Scientist: The target is the addiction module toxin RelE from Bacteroidota: MSFSISTLPLFDKQAKRLAKKYPSIKNDLAELIEKLADEPEQGTALGNGFYKIRLAIASKGKGKSGGARVITYVKVAHNNVYLTSIFDKSEKSTITDKELEQIFKLVP

The starting antibody Fv, with heavy (H:) and light (L:) chains each numbered sequentially, is: VH: QVQLVQSGAEVKKPGASVKVSCKAFGYKFTRFNLHWVRQAPGQGLEWVGWINPYNGRTNYAQKFQGRVTMTRDTSISTAYMELSRLRSDDTAVYYCARLKTKFDDDDDEDYWGQGTMVTVSS VL: DIQMTQSPSSVSASVGDRVTIACRASQSISNWLNWYQQRPGKAPQLLIYAASNLQSGVPSRFSGSGSGTDFTLTINSLQPEDFATYYCQQTKKTPWTFGGGTKLEIK

Colleague: All structures and binding outcomes here are computational predictions, and none has been measured.

Scientist: What happens with L:W32N in CDR-L1 and L:T91D in CDR-L3?

Colleague: This mutant is a better predicted binder and becomes the parent. L:Trp32 rests against the target's helical Glu31 and Lys35, whereas the smaller asparagine only grazes Glu31. L:Asp91 retains the backbone hydrogen bond to Lys35, and L:Thr94 shifts its hydrogen bonding from target Glu39 to Asp38. Neither mutation can be credited alone.

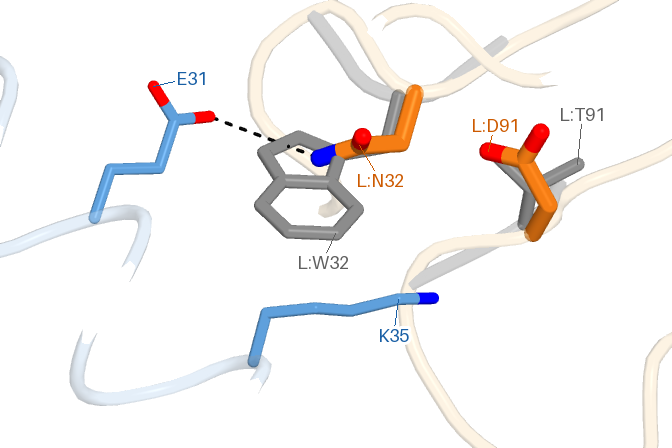
L:W32N and L:T91D beside Glu31 and Lys35, with old side chains gray, new ones orange and target residues blue. Throughout, dashed lines are the polar contacts of just the one model drawn; the text counts only contacts that most of the models share.

Scientist: How about H:N52R in CDR-H2 with L:S30L in CDR-L1?

Colleague: That gives a poorer predicted binder. H:Arg52 forms a salt bridge with target Glu41 but lacks asparagine's hydrogen bond to Tyr51. Leucine touches target Glu31 without serine's hydrogen bond, and L:Thr94 lets go of Asp38. The lost polar contacts may outweigh the new charge pair.

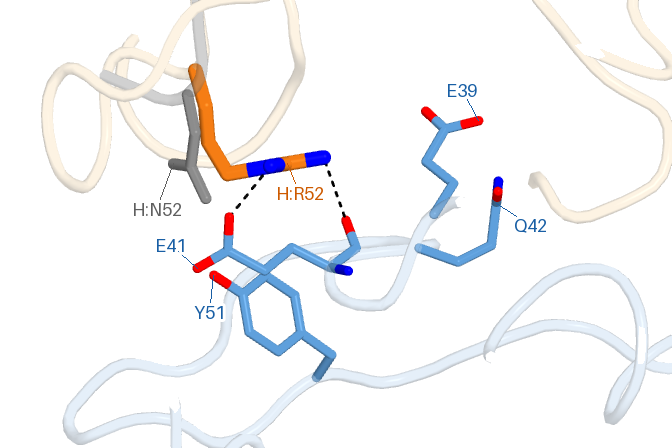
H:N52R near target Glu39, Glu41, Gln42 and Tyr51.

Scientist: And H:R31Y in CDR-H1 with L:W96H in CDR-L3?

Colleague: The mutant is a far poorer predicted binder. H:Tyr31 still lies against target Thr44, but the main-chain hydrogen bond to Ala45 disappears. L:His96 keeps a hydrogen bond to target Glu39 while losing the larger ring's packing. Either loss could matter.

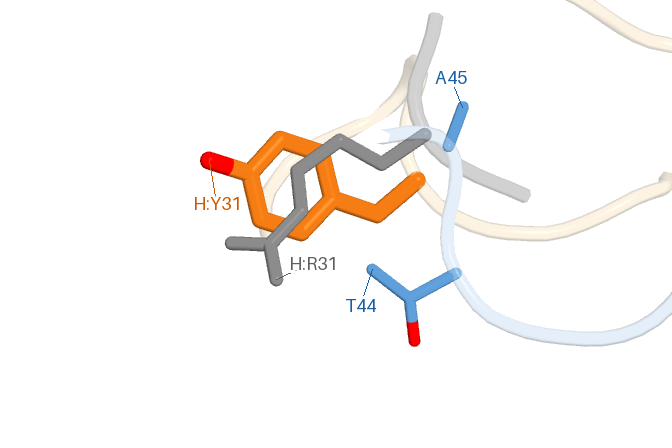
H:R31Y beside target Thr44 and Ala45.

Scientist: What do H:F103P in CDR-H3 and L:S30G do?

Colleague: They make a far poorer predicted binder, with no reliable model of the complex. In the parent, H:Phe103 nestles among target Leu32, Lys35, Gln42 and Ile53 and pairs its backbone with Arg54. Proline has neither an aromatic ring nor an amide hydrogen, so it plausibly disrupts this. Glycine also removes the hydroxyl that bonds to target Glu31.

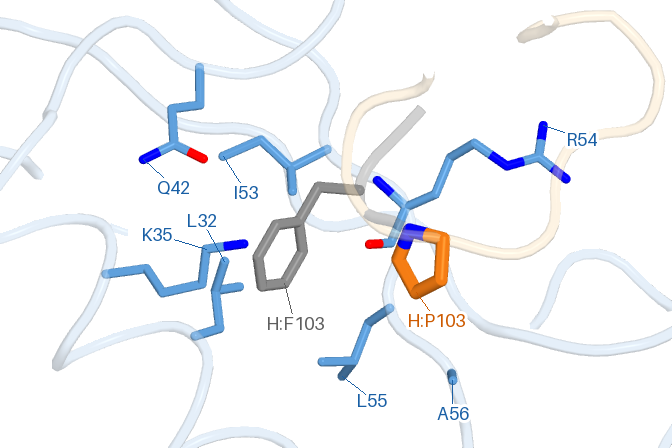
H:F103P among target residues including Leu32, Lys35, Ile53 and Arg54.

Scientist: What about H:R57K in CDR-H2 with H:D106N in CDR-H3?

Colleague: This is also a far poorer predicted binder, and its placement is uncertain. The parent has salt bridges from H:Arg57 to target Glu41 and from H:Asp106 to target Arg54. Lysine keeps the charge with a different shape, while asparagine is neutral, so both pairings may suffer.

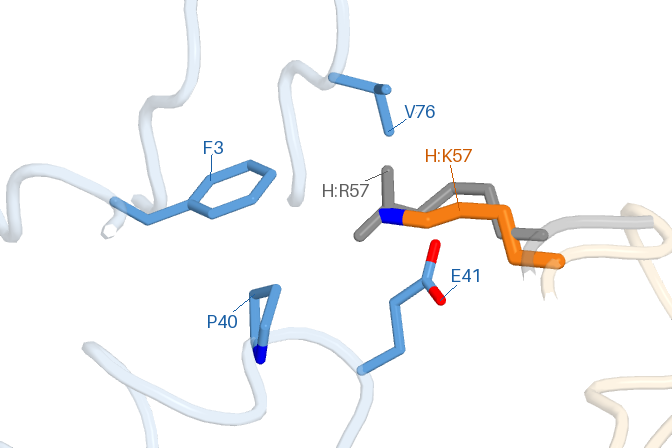
H:R57K near target Phe3, Pro40, Glu41 and Val76.

Scientist: Suppose H:F32Q in CDR-H1 accompanies H:R57V.

Colleague: A poorer predicted binder results. Glutamine hydrogen-bonds to target Thr44, which phenylalanine only brushes. But valine is short and uncharged, giving up the Glu41 salt bridge and the packing against Val76. The new contacts apparently fail to compensate.

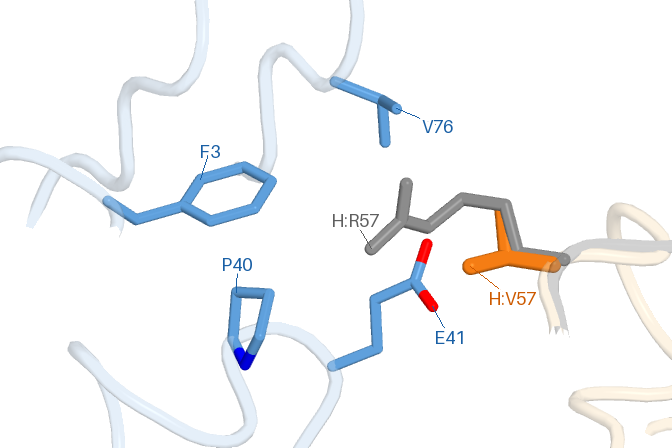
H:R57V with target Glu41 and Val76.

Scientist: How does L:W96Y fare alone?

Colleague: Predicted binding is about unchanged, so the parent stays. Tyrosine preserves tryptophan's packing and hydrogen bond with target Glu39 and also bonds to Lys35, as suits a hydroxyl that can both donate and accept. H:Trp50 gains a bond to Glu39 too, yet these additions bring no clear benefit.

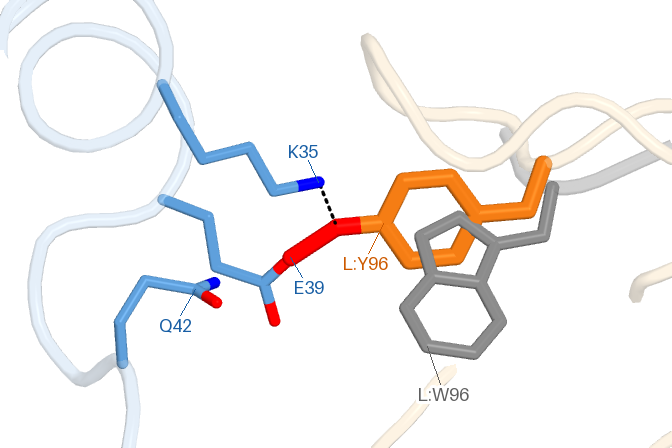
L:W96Y beside target Lys35, Glu39 and Gln42.

Scientist: And H:D106Y with L:N32K?

Colleague: It is a far poorer predicted binder, without a dependable docked structure. Tyrosine cannot replace aspartate's salt bridge to target Arg54. Both mutants lacking H:Asp106 fare badly, which suggests that the charge matters, though each carries a second mutation, here at a position that scarcely reaches target Glu31.

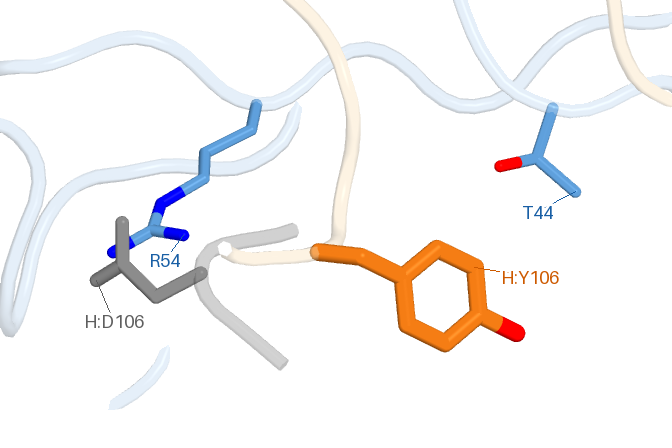
H:D106Y near target Thr44 and Arg54.

Scientist: What comes of H:Y54H in CDR-H2 and H:D105N in CDR-H3?

Colleague: Together they give a poorer predicted binder. H:Tyr54 contacts target Gly47 and Asn48, whereas histidine lies against Phe3 and Val76. Neutral H:Asn105 trades the Arg69 salt bridge for a hydrogen bond to Thr44. Bonds to target Ala45 and Tyr51 also vanish, suggesting a wider shift in the fit.

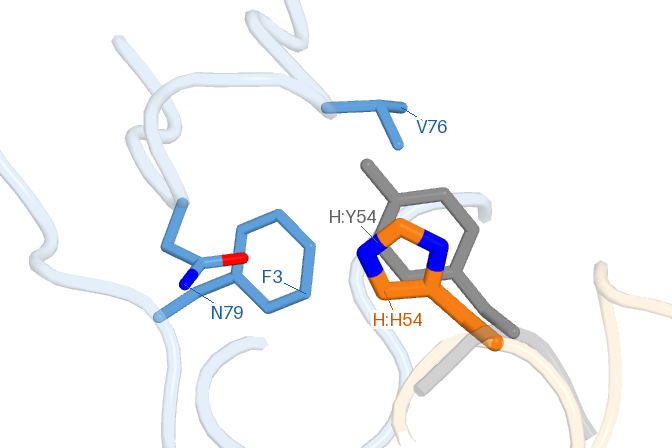
H:Y54H near target Phe3, Val76 and Asn79, with the parent superimposed on the new pose.

Scientist: How about H:R57M with H:D104Y in CDR-H3?

Colleague: As a predicted binder it is level with the parent, which remains. Methionine loses the salt bridge to target Glu41, while tyrosine settles against Gly43 and H:Asp105 gains a salt bridge to target Lys52. Gains may offset the loss, so H:Arg57 seems replaceable in some settings.

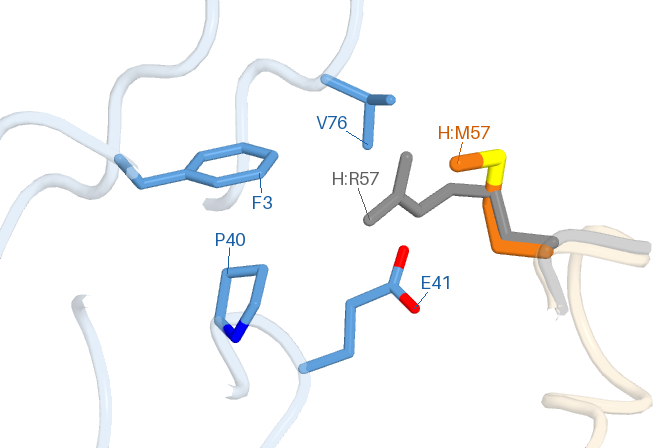
H:R57M beside target Phe3, Pro40, Glu41 and Val76.

Scientist: And H:R31K with H:R57F?

Colleague: That mutant is a poorer predicted binder. H:Lys31 maintains the contacts with target Thr44 and Ala45 and adds a hydrogen bond. H:Phe57 still meets target Val76 but cannot pair with Glu41's charge, which is the likelier cost.

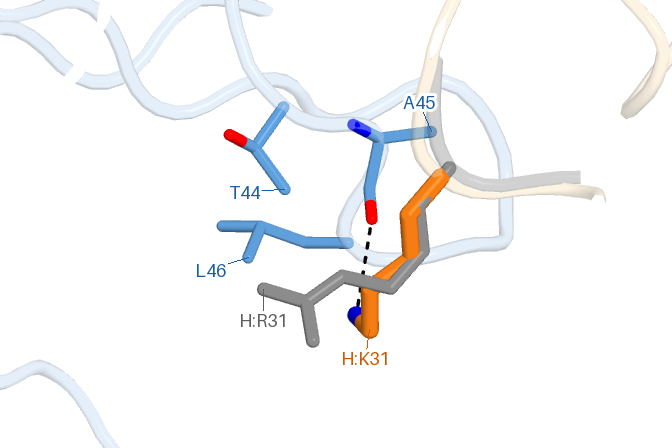
H:R31K alongside target Thr44, Ala45 and Leu46.

Scientist: What does H:F103Y do by itself?

Colleague: It yields a better predicted binder and is carried forward. The ring stays against target Leu32, Lys35 and Ile53, though no longer Gln42, and the backbone bond to Arg54 survives. H:Trp50 gains a hydrogen bond to target Glu39. The added hydroxyl has no evident partner, so the contacts do not fully explain the improvement.

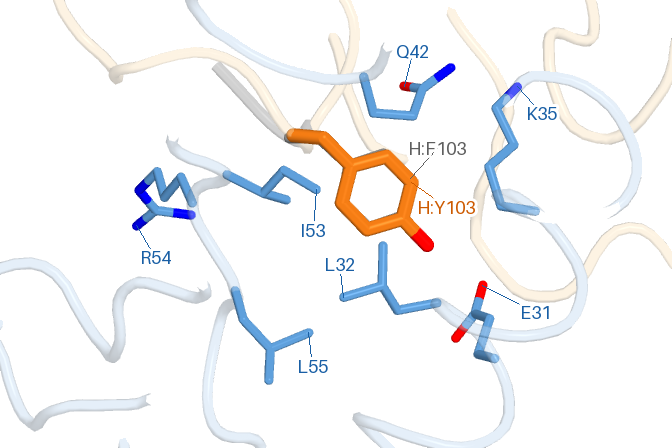
H:F103Y among target residues including Leu32, Lys35, Gln42 and Ile53.

Scientist: What about H:F32M with H:N52F?

Colleague: The pair makes a far poorer predicted binder, with no trustworthy binding geometry. H:Phe52 cannot supply asparagine's hydrogen bonds to target Glu41 and Tyr51. That may be the cause, although methionine, replacing a ring that hardly meets the target, could disturb CDR-H1.

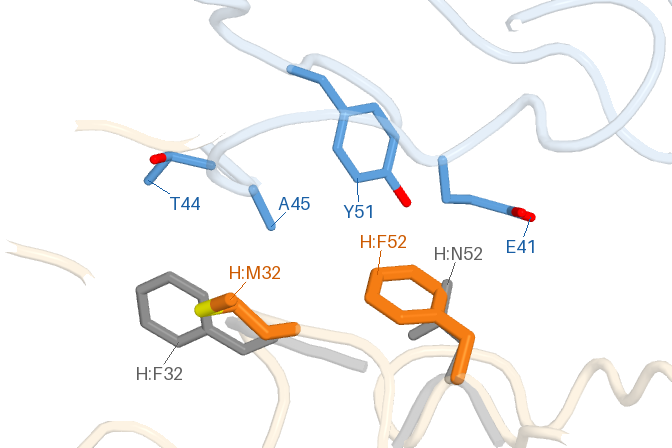
H:N52F and H:F32M near target Glu41, Thr44, Ala45 and Tyr51.

Scientist: And H:N52Y with H:D105E?

Colleague: This is a comparable predicted binder, and neither mutation is kept. H:Tyr52 leans on target Glu41 and Tyr51 and hydrogen-bonds to the latter, so a ring seems tolerable if that bond persists. Glutamate preserves the negative charge and the salt bridge to target Arg69.

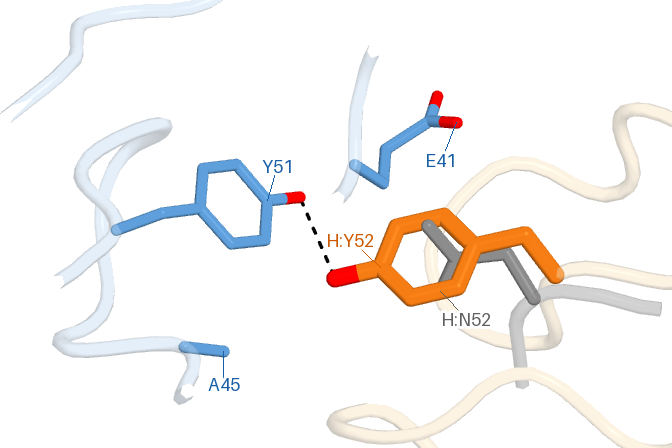
H:N52Y beside target Glu41, Ala45 and Tyr51.

Scientist: How does H:K102H in CDR-H3 compare?

Colleague: It is a poorer predicted binder than the parent. Histidine, mostly neutral, loses lysine's salt bridge to target Glu31, and L:Ser30 and L:Asn32 lose their hydrogen bonds to that residue. A new backbone bond to target Arg54 seems insufficient, suggesting that this spot prefers a positive charge.

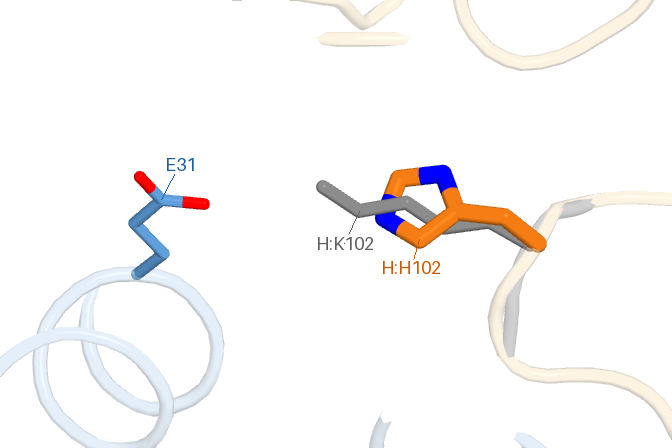
H:K102H with target Glu31.

Scientist: What happens with H:N33Q in CDR-H1 and L:D91T?

Colleague: The result is a better predicted binder and the new parent. H:Gln33, like asparagine, only skims target Glu41, and the restored L:Thr91 keeps the backbone bond to Lys35. L:Lys92 gains a backbone bond to target Lys35, and L:Thr94 switches from Asp38 back to Glu39. Removing a negative charge near this acidic stretch may help, but the two mutations' effects cannot be separated.

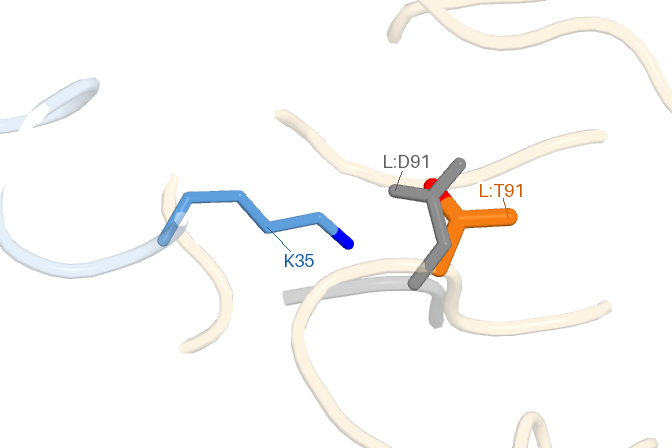
L:D91T next to target Lys35.

Scientist: Suppose H:R57K is paired with L:T94R in CDR-L3.

Colleague: That produces a poorer predicted binder. L:Arg94 adds a salt bridge to target Glu39, but L:Trp96 loses its packing there. H:Lys57 loses the Glu41 salt bridge and Val76 contact, so charge alone apparently cannot reproduce arginine's reach and flat shape.

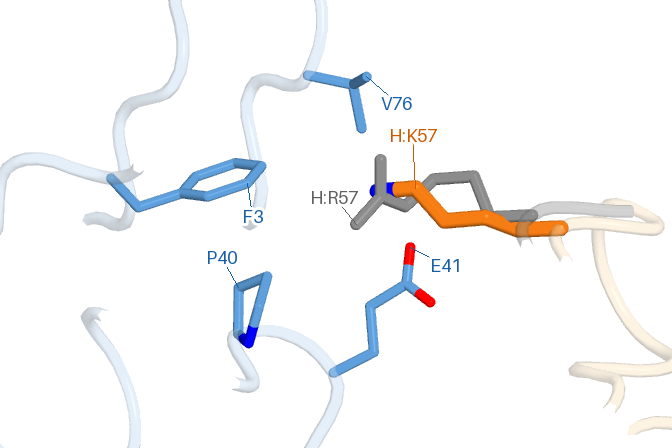
H:R57K with target Phe3, Pro40, Glu41 and Val76.

Scientist: And H:Y54T with L:W96Y?

Colleague: This mutant is a better predicted binder, and both mutations stay. Threonine gives up target Gly47 and Asn48 and only brushes Ala45. L:Tyr96 bonds to target Lys35 and Glu39, H:Trp50 engages Glu39 as L:Thr94 leaves it, and H:Asp106 packs against Arg54. Since L:W96Y alone is neutral in an earlier parent, the gain may depend on H:Y54T or the changed background.

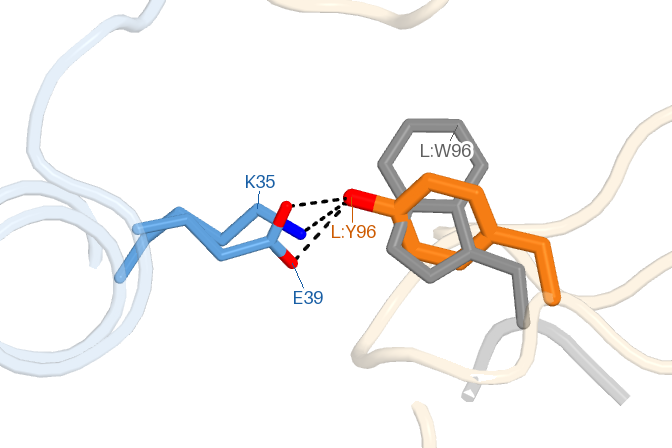
L:W96Y near target Lys35 and Glu39.

Scientist: Which design ranks highest overall?

Colleague: That one, a far better predicted binder than the start, with a confidently modelled interface. It carries H:N33Q, H:Y54T, H:F103Y, L:W32N and L:W96Y: VH: QVQLVQSGAEVKKPGASVKVSCKAFGYKFTRFQLHWVRQAPGQGLEWVGWINPTNGRTNYAQKFQGRVTMTRDTSISTAYMELSRLRSDDTAVYYCARLKTKYDDDDDEDYWGQGTMVTVSS VL: DIQMTQSPSSVSASVGDRVTIACRASQSISNNLNWYQQRPGKAPQLLIYAASNLQSGVPSRFSGSGSGTDFTLTINSLQPEDFATYYCQQTKKTPYTFGGGTKLEIK

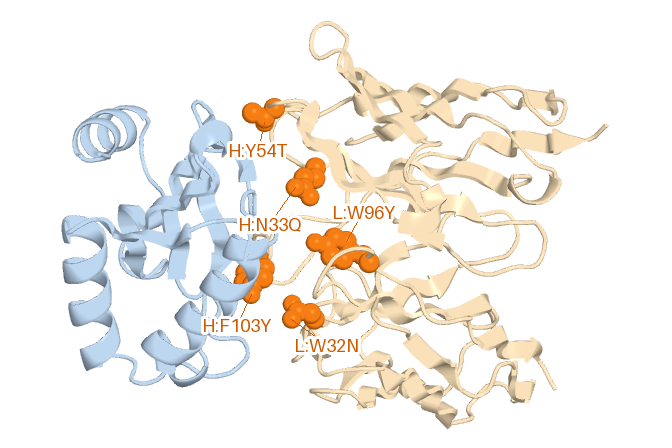
The whole final complex, with the target pale blue, the binder pale orange and side chains differing from the start as orange spheres.

Scientist: So what does this target want from a binder?

Colleague: The predictions favor an aromatic ring at H:103, preferably tyrosine, against target Leu32, Lys35 and Ile53. Around it they favor complementary charges: H:Lys102 for Glu31, H:Arg57 for Glu41, H:Asp106 for Arg54 and an acid at H:105 for Arg69. They also favor a hydrogen-bonding side chain at H:52 for Tyr51, tyrosine or tryptophan at L:96 for Glu39, and an intact backbone bond from H:31 to Ala45.

Much of the evidence comes from paired mutations, but it argues against proline at H:103, neutralizing the CDR-H3 salt bridges, and replacing hydrogen-bond partners with purely hydrophobic side chains.